# Design review: a nanobody against a HIT family protein

The starting design was a 123-residue nanobody (VHH) modelled against a HIT family protein. All structures and outcomes here are a model's predictions, and none is a laboratory measurement.

Target sequence: MASIFTKIVQGEIPCHKIAENDNYFAFLDINPLTEGHTLVIPKKEVDYMFDLDDELLAGLHVFAKKVARALQKAVPCVRVGSCVMGLEVPHAHLHLIPFQMMSDMSFTNPKLNLTQDQLAEIAAKVRNHLDQ

Starting nanobody: QVQLVESGGGLVQAGGSLRLSCTASGRTISDFAVAWFRQAPGKERDRVSAITTGRGRTWYHDSVKGRFTISRDNAKNTVYLQMNSLKPEDTAVYYCAARFAYSGGFDGPYLYWGQGTQVTVSS

This is the structural model for those sequences.
Amino acid sequence: MASIFTKIVQGEIPCHKIAENDNYFAFLDINPLTEGHTLVIPKKEVDYMFDLDDELLAGLHVFAKKVARALQKAVPCVRVGSCVMGLEVPHAHLHLIPFQMMSDMSFTNPKLNLTQDQLAEIAAKVRNHLDQ
Amino acid sequence: QVQLVESGGGLVQAGGSLRLSCTASGRTISDFAVAWFRQAPGKERDRVSAITTGRGRTWYHDSVKGRFTISRDNAKNTVYLQMNSLKPEDTAVYYCAARFAYSGGFDGPYLYWGQGTQVTVSS
Repeated sequence: MASIFTKIVQGEIPCHKIAENDNYFAFLDINPLTEGHTLVIPKKEVDYMFDLDDELLAGLHVFAKKVARALQKAVPCVRVGSCVMGLEVPHAHLHLIPFQMMSDMSFTNPKLNLTQDQLAEIAAKVRNHLDQ
Repeated sequence: QVQLVESGGGLVQAGGSLRLSCTASGRTISDFAVAWFRQAPGKERDRVSAITTGRGRTWYHDSVKGRFTISRDNAKNTVYLQMNSLKPEDTAVYYCAARFAYSGGFDGPYLYWGQGTQVTVSS
């Protein structure tokens, strides 16, 4: 059974896309910790991030760097933090979280309650800052 | 779209048990975080239990911990709420609700709702 993230890559489930290439896909989290909270995934469905082969794992992080640089420009933040969790969706995903304070990075925090229109505006803003 | 249909409600004496079912159609239920809410007359609708998408981490309101168990059967496209040691204060209409969730957590707008099933616990 395909993961929800595979269904997003395939267009079966809508999302707020940031970036894509042959191997990787980036989109906004719909229950974000902070404005611009983004998920970066390999298109290949592997459950655990650290079960990815080395080349795919390394490429994911290089792809994520491009997204993180756009995030830094698009939303107010001190840094873009990153982490791997993976307790719910069995599809490797890297979190990119624009933050101002260390406490912003806690998954126990209340999530922002953004509308689909607000998420679309943020995604468009981030896309406008992708480096060429 | 997803449609949710609850079943399994009814009248039971205090101390008894019921199992509620929430069956999804139109989409795969494991694509969603699913929660049971309840609403007693004149009260706000409260979340009782939830199960996340994917692996199915669970959450319980303090008032039901140790008595209620939420579970999911992907083959039947169904989420269950096993309610044991029922009390008169558990009397309510119980609703199944679903939302998309990517990175865990139980909070957020639940967009898809069932019609509700009545649970009545007599003393």

Numbering runs sequentially along each chain and follows no antibody scheme.

The nanobody's CDR3 placed Tyr102 among the target's Ile4, Phe5, Ile8, Phe27, Asp29, Ile30 and Leu39, with Phe100 alongside. Its Ser103 and Arg99 hydrogen-bonded to target Asp29 and Asn31, respectively. CDR2 lay along the target's loop around Glu88, with Arg55 salt-bridged to target Asp47 and Arg57 to Glu88. In CDR1, Asp31 paired with target Lys7.

Each mutant was made from the current lead, the best design up to that point, and compared with it. All mutations were in the nanobody.

## 1. Phenylalanine 100 to isoleucine

Changing phenylalanine 100 to isoleucine left predicted affinity about level, and the lead stayed as it was. The ring had rested against target Ile4 and Ile13, whereas isoleucine met target Ile30. One hydrophobic contact apparently substituted for another.

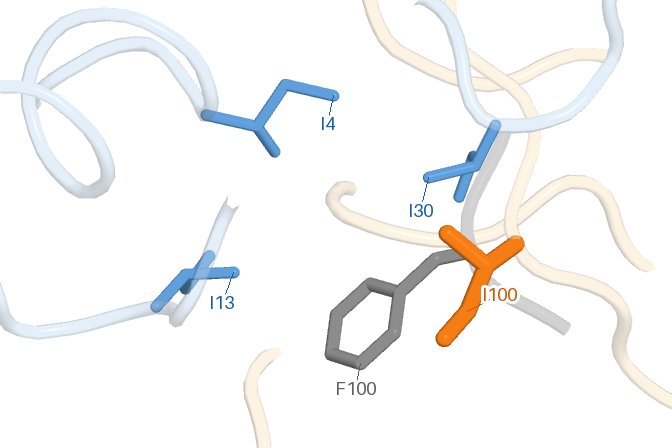
Phenylalanine 100 to isoleucine near target Ile4, Ile13 and Ile30, with the old side chain gray, the new one orange and target residues blue. Dashes in these pictures mark polar contacts in a single prediction; the text counts only contacts that most of the models share.

## 2. Alanine 101 to glycine

The alanine 101 to glycine mutant ranked worse. This CDR3 alanine had only grazed target Ile4, Ile30, Asn31 and Val89, yet without it the model could not place the nanobody reliably. Such light contacts explain little, though glycine may have made the loop too flexible.

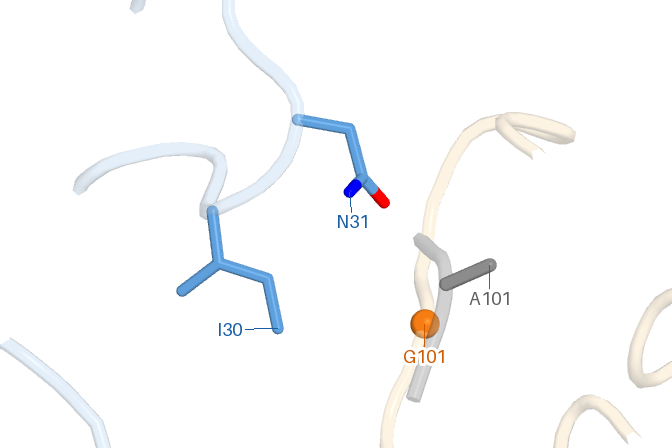
Alanine 101 to glycine near target Ile30 and Asn31.

## 3. Tyrosine 102 to lysine

Predicted affinity fell sharply when tyrosine 102 was changed to lysine. The ring had occupied a largely hydrophobic pocket lined by target Phe5, Ile8, Phe27 and Leu39, and the mutant had no dependable pose. Burying a charge among those side chains would probably be costly.

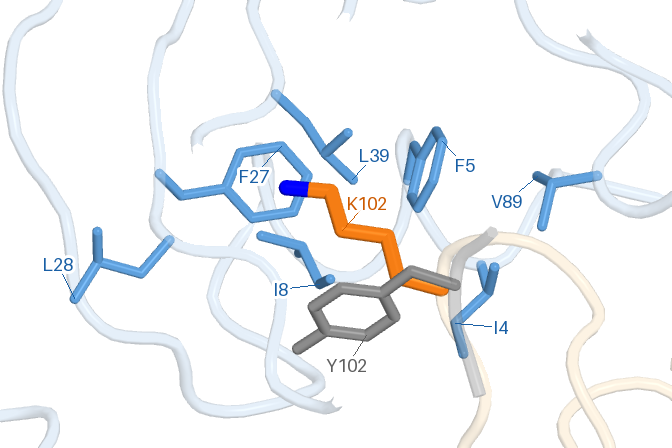
Tyrosine 102 to lysine, laid onto the earlier design's pose, with target Ile4, Phe5, Ile8, Phe27 and Leu39.

## 4. Tyrosine 102 to phenylalanine

With tyrosine 102 changed to phenylalanine, predicted affinity rose, and this mutant became the current lead. The ring stayed against target Phe5, Ile8, Phe27, Asp29 and Ile30, though it lost Ile4 and Leu39. Tyrosine's hydroxyl had shown no hydrogen bond to the target, so removing it plausibly suited the nonpolar pocket. In CDR1, Arg27 gained a hydrogen bond to the backbone of target Glu12, and Asp31 reached target Ile13.

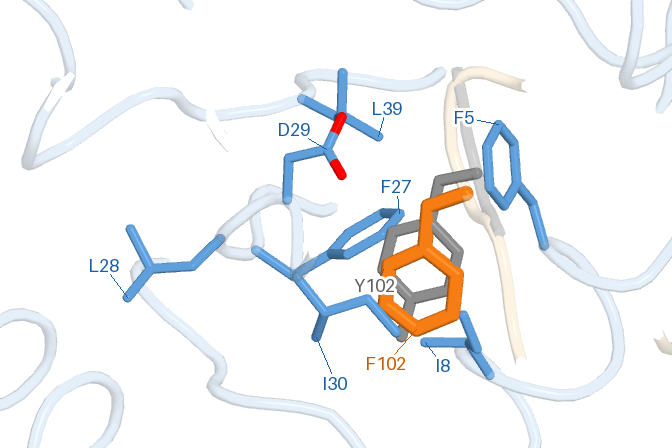
Tyrosine 102 to phenylalanine among target Phe5, Ile8, Phe27, Ile30 and Leu39.

## 5. Positions 99, 100, 102 and 108

This mutant combined arginine 99 to lysine, phenylalanine 100 to isoleucine, phenylalanine 102 to arginine and glycine 108 to isoleucine, and came out far behind in the prediction. Its placement was uncertain. In the lead, Arg99 had bonded to target Asn31, which Gly108 brushed, while both rings met hydrophobic side chains. A charge at 102 was the likeliest culprit, given the lysine result, but it was not isolated.

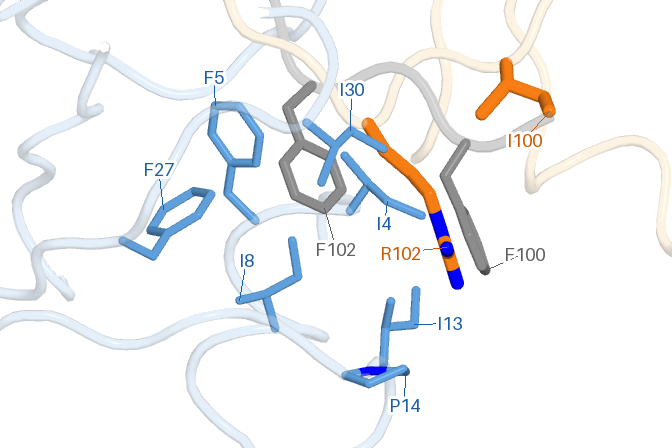
Phenylalanine 102 to arginine and phenylalanine 100 to isoleucine, with target Phe5, Ile8, Ile13 and Phe27.

## 6. Serine 103 to proline

Mutating serine 103 to proline made the design rank far worse. Serine had hydrogen-bonded to target Asp29, and the mutant could not be positioned with confidence. Proline has no hydroxyl and restricts the backbone, which this version of CDR3 may have been unable to accommodate.

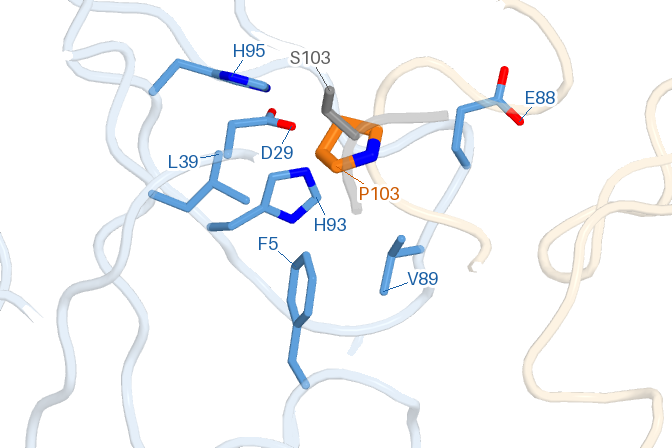
Serine 103 to proline near target Phe5, Asp29, Leu39 and His95.

## 7. Positions 31, 53, 55 and 99

Predicted affinity dropped steeply with aspartate 31 to methionine, threonine 53 to leucine, arginine 55 to alanine and arginine 99 to leucine together. No reliable complex emerged. The mutations removed the side chains that had salt-bridged to target Lys7 and Asp47 and bonded to target Asn31, while Thr53 had only skimmed target Glu88 and Val89. Losing so much polar pairing probably hurt, though the blame could not be divided.

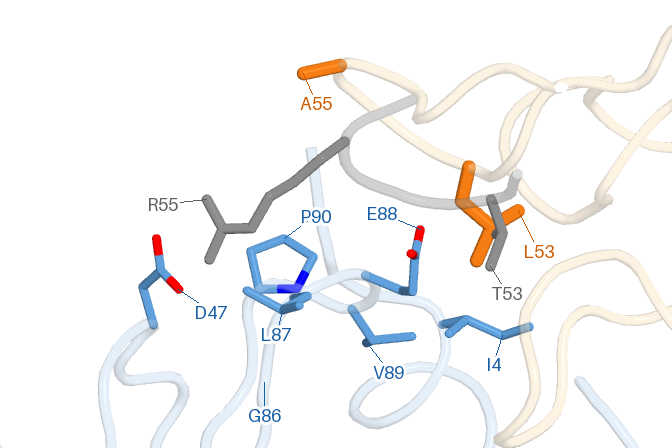
Arginine 55 to alanine and threonine 53 to leucine, laid onto the earlier design's pose, with target Asp47, Leu87, Glu88 and Pro90.

## 8. Threonine 52 to asparagine

Threonine 52 to asparagine came out behind in the prediction. Asparagine kept threonine's hydrogen bond to target Glu88 and added one to that residue's backbone. However, nanobody Arg55 traded its backbone bond with Glu88 for a bond to the backbone of target Val89, and Arg57 no longer lay against Glu88. The local gain may have been outweighed by this rearrangement of CDR2.

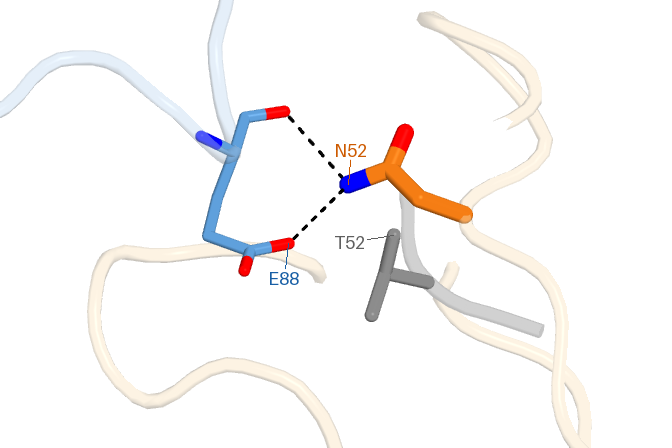
Threonine 52 to asparagine beside target Glu88.

## 9. Arginine 99 to glycine

The mutation of arginine 99 to glycine brought a large fall in predicted affinity. Arginine's hydrogen bond to target Asn31 disappeared, and glycine made no lasting contact. The backbone of nanobody Gly108 bonded to Asn31 instead, evidently without compensating. Arginine may also have helped support the shape of CDR3.

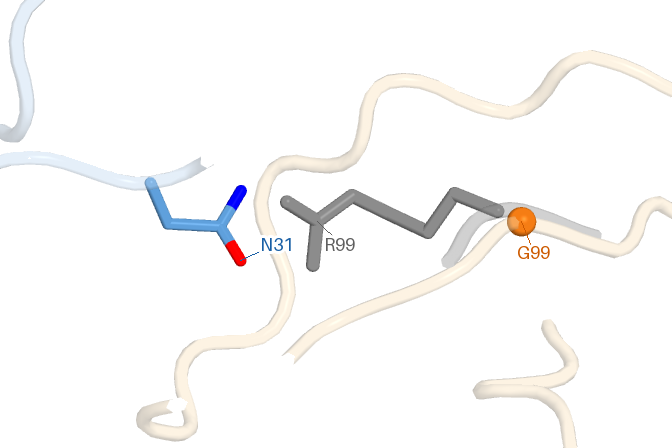
Arginine 99 to glycine near target Asn31.

## 10. Glycine 104 to tyrosine

Replacing glycine 104 with tyrosine lowered predicted affinity. Glycine had lightly touched target Glu88, while tyrosine lay against target Leu87, Glu88 and Phe107, and nanobody Arg57 lost its close packing with Glu88. Despite the added contact, a side chain here may have crowded the interface or strained the CDR3 turn.

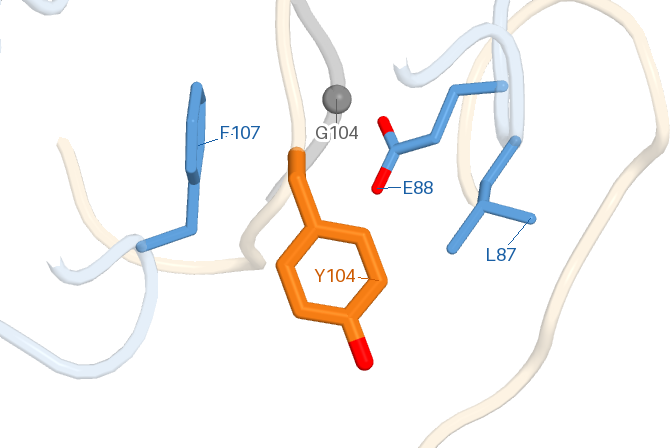
Glycine 104 to tyrosine with target Leu87, Glu88 and Phe107.

## 11. Aspartate 31 to glutamate

The aspartate 31 to glutamate mutant ranked far worse. Glutamate kept the salt bridge to target Lys7 and the contact with Ile13, but leaned on target Ile4 in place of Lys7. The backbone of nanobody Gly104 also gained a bond to target Lys111. These contacts did not explain so large a loss from one extra methylene.

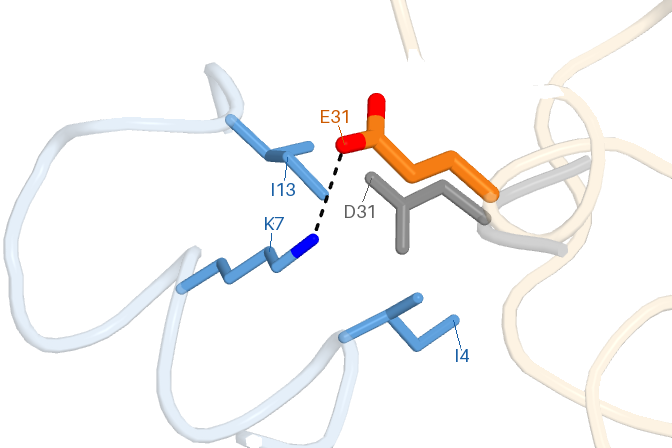
Aspartate 31 to glutamate with target Ile4, Lys7 and Ile13.

## 12. Positions 52, 54, 101 and 103

Combining threonine 52 to asparagine, glycine 54 to serine, alanine 101 to leucine and serine 103 to proline raised predicted affinity, and all were carried into the new lead. Asn52 bonded to the side chain and backbone of target Glu88, Ser54 settled against target Pro90, and Leu101 brushed target Ile4, Phe5, Glu88 and Val89. Pro103 gave up serine's bond to target Asp29 and nestled against target Phe5, Leu39 and His95. Nanobody Phe102 regained target Leu39.

Asn52 and Pro103 had each ranked worse alone, so their effects evidently depended on context. Leu101 or Ser54 may have helped the loops accommodate them, but no single mutation could take the credit.

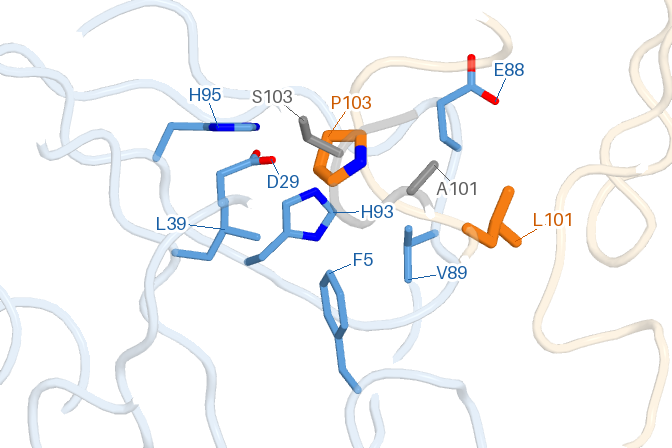
Serine 103 to proline and alanine 101 to leucine, with target Phe5, Leu39, Val89 and His95.

## 13. Arginine 55 to lysine

With arginine 55 changed to lysine, the design ranked worse. Lysine preserved the salt bridge to target Asp47 and the bond to the backbone of Gly86, but lost those to the backbones of Leu87 and Val89. Nanobody Asn52 also lost a bond to target Glu88, and new CDR3 backbone bonds did not make up the difference. Arginine's broad guanidinium group probably served this loop better than a lone amine.

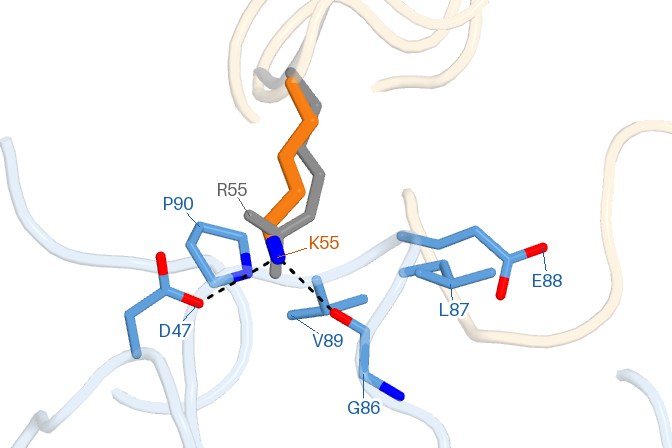
Arginine 55 to lysine with target Asp47 and the loop from Gly86 to Pro90.

## 14. Positions 27, 52, 100 and 102

A mutant carrying arginine 27 to isoleucine, asparagine 52 to phenylalanine, phenylalanine 100 to tyrosine and phenylalanine 102 to tryptophan finished far behind in the prediction. Tyr100 and Trp102 kept their predecessors' contacts, and Trp102 added a hydrogen bond to target Asp29. Ile27 lost arginine's light touch on target Glu12 and Ile13. Phe52 could not hydrogen-bond to target Glu88, nanobody Arg57 lost its salt bridge there, and Arg55 lost bonds to the same loop. The weakened CDR2 network was a plausible but unproven cause.

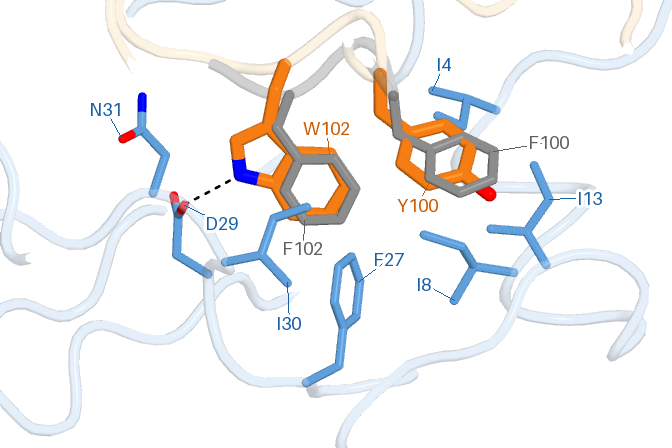
Phenylalanine 102 to tryptophan and phenylalanine 100 to tyrosine, with target Ile4, Ile8, Ile13, Phe27 and Asp29.

## 15. Positions 57, 99, 100 and 103

Together, arginine 57 to valine, arginine 99 to asparagine, phenylalanine 100 to histidine and proline 103 to alanine sent predicted affinity far down. The model found no convincing pose. Valine could not replace the salt bridge to target Glu88, and asparagine shortened the side chain facing target Asn31. His100 and Ala103 offered less hydrophobic surface to target Ile4, Ile13, Phe5 and Leu39. Any of these could have contributed.

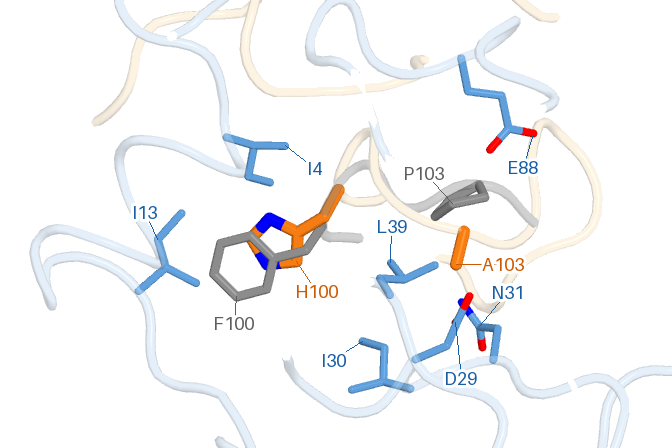
Proline 103 to alanine and phenylalanine 100 to histidine, with target Ile4, Ile13, Asp29 and Leu39.

## 16. Leucine 111 to aspartate

Leucine 111 to aspartate came out ahead in the prediction and became the current lead. Neither side chain at this CDR3 position touched the target consistently, so contacts did not account for the gain. An indirect effect on the loop's shape or charge was possible.

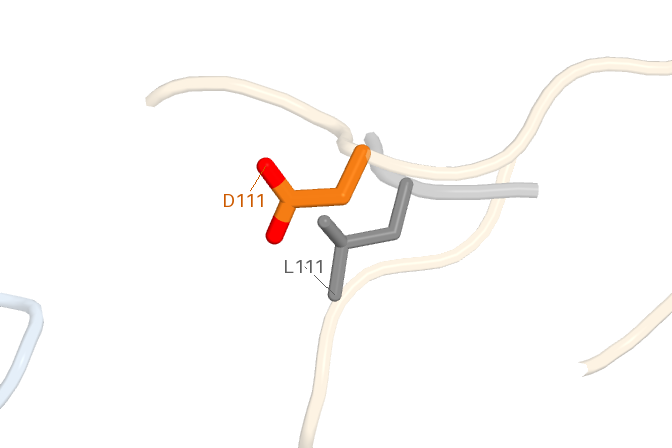
Leucine 111 to aspartate, with no target residue near enough to be drawn.

## 17. Glycine 104 to asparagine

Predicted affinity fell when glycine 104 was changed to asparagine. Where glycine had only grazed target Asn31, asparagine bonded to target Asp29 and the Asn31 backbone and touched target Lys111. Meanwhile, nanobody Phe102 lost target Ile4 and Phe5. As with tyrosine, a side chain at 104 seemed to gain contacts at the expense of others.

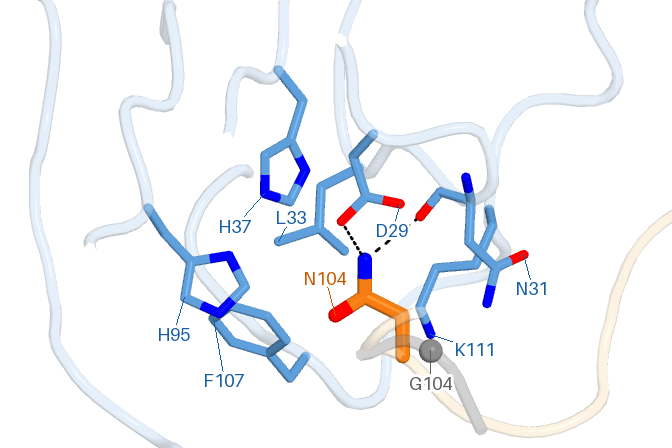
Glycine 104 to asparagine with target Asp29, Asn31 and Lys111.

## The final design and what the target favors

Mutant 16 was the best overall, ranking far better than the start with a confidently predicted interface. It carried Asn52, Ser54, Leu101, Phe102, Pro103 and Asp111.

Final nanobody: QVQLVESGGGLVQAGGSLRLSCTASGRTISDFAVAWFRQAPGKERDRVSAINTSRGRTWYHDSVKGRFTISRDNAKNTVYLQMNSLKPEDTAVYYCAARFLFPGGFDGPYDYWGQGTQVTVSS

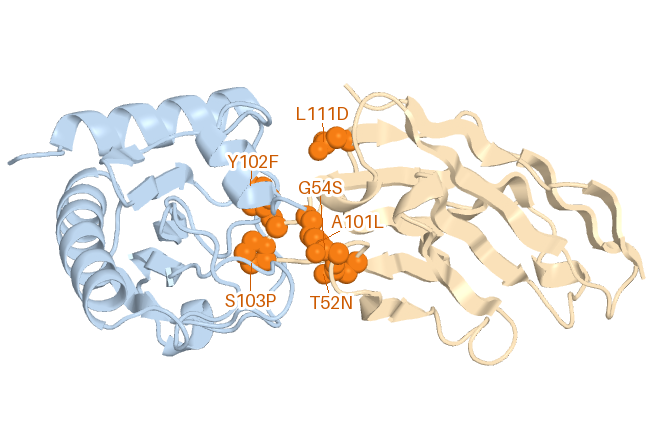
The final complex, with the target pale blue, the nanobody pale orange and side chains that differ from the start as orange spheres.

The predictions favored a nonpolar aromatic ring at nanobody position 102, in the pocket formed by target Phe5, Ile8, Phe27, Ile30 and Leu39. Beside it, position 100 accepted either phenylalanine or isoleucine. Pro103 extended the hydrophobic contact toward target His95, but it and Asn52 were favored only as part of the set with Ser54 and Leu101.

Around this core, the predictions favored specific polar partners: nanobody Arg55 for target Asp47 and the neighboring loop backbone, Asp31 for target Lys7, and Arg99 for target Asn31. Nanobody Asn52 and Arg57 held target Glu88, though Arg57 was never changed alone. Asp111 was preferred for reasons the contacts did not reveal.

The predictions disfavored positive charge at 102, glycine at 99 or 101, and both side chains tried at 104. Even conservative swaps at 31 and 55 lowered predicted affinity, and extra contacts alone were a poor guide to a better rank.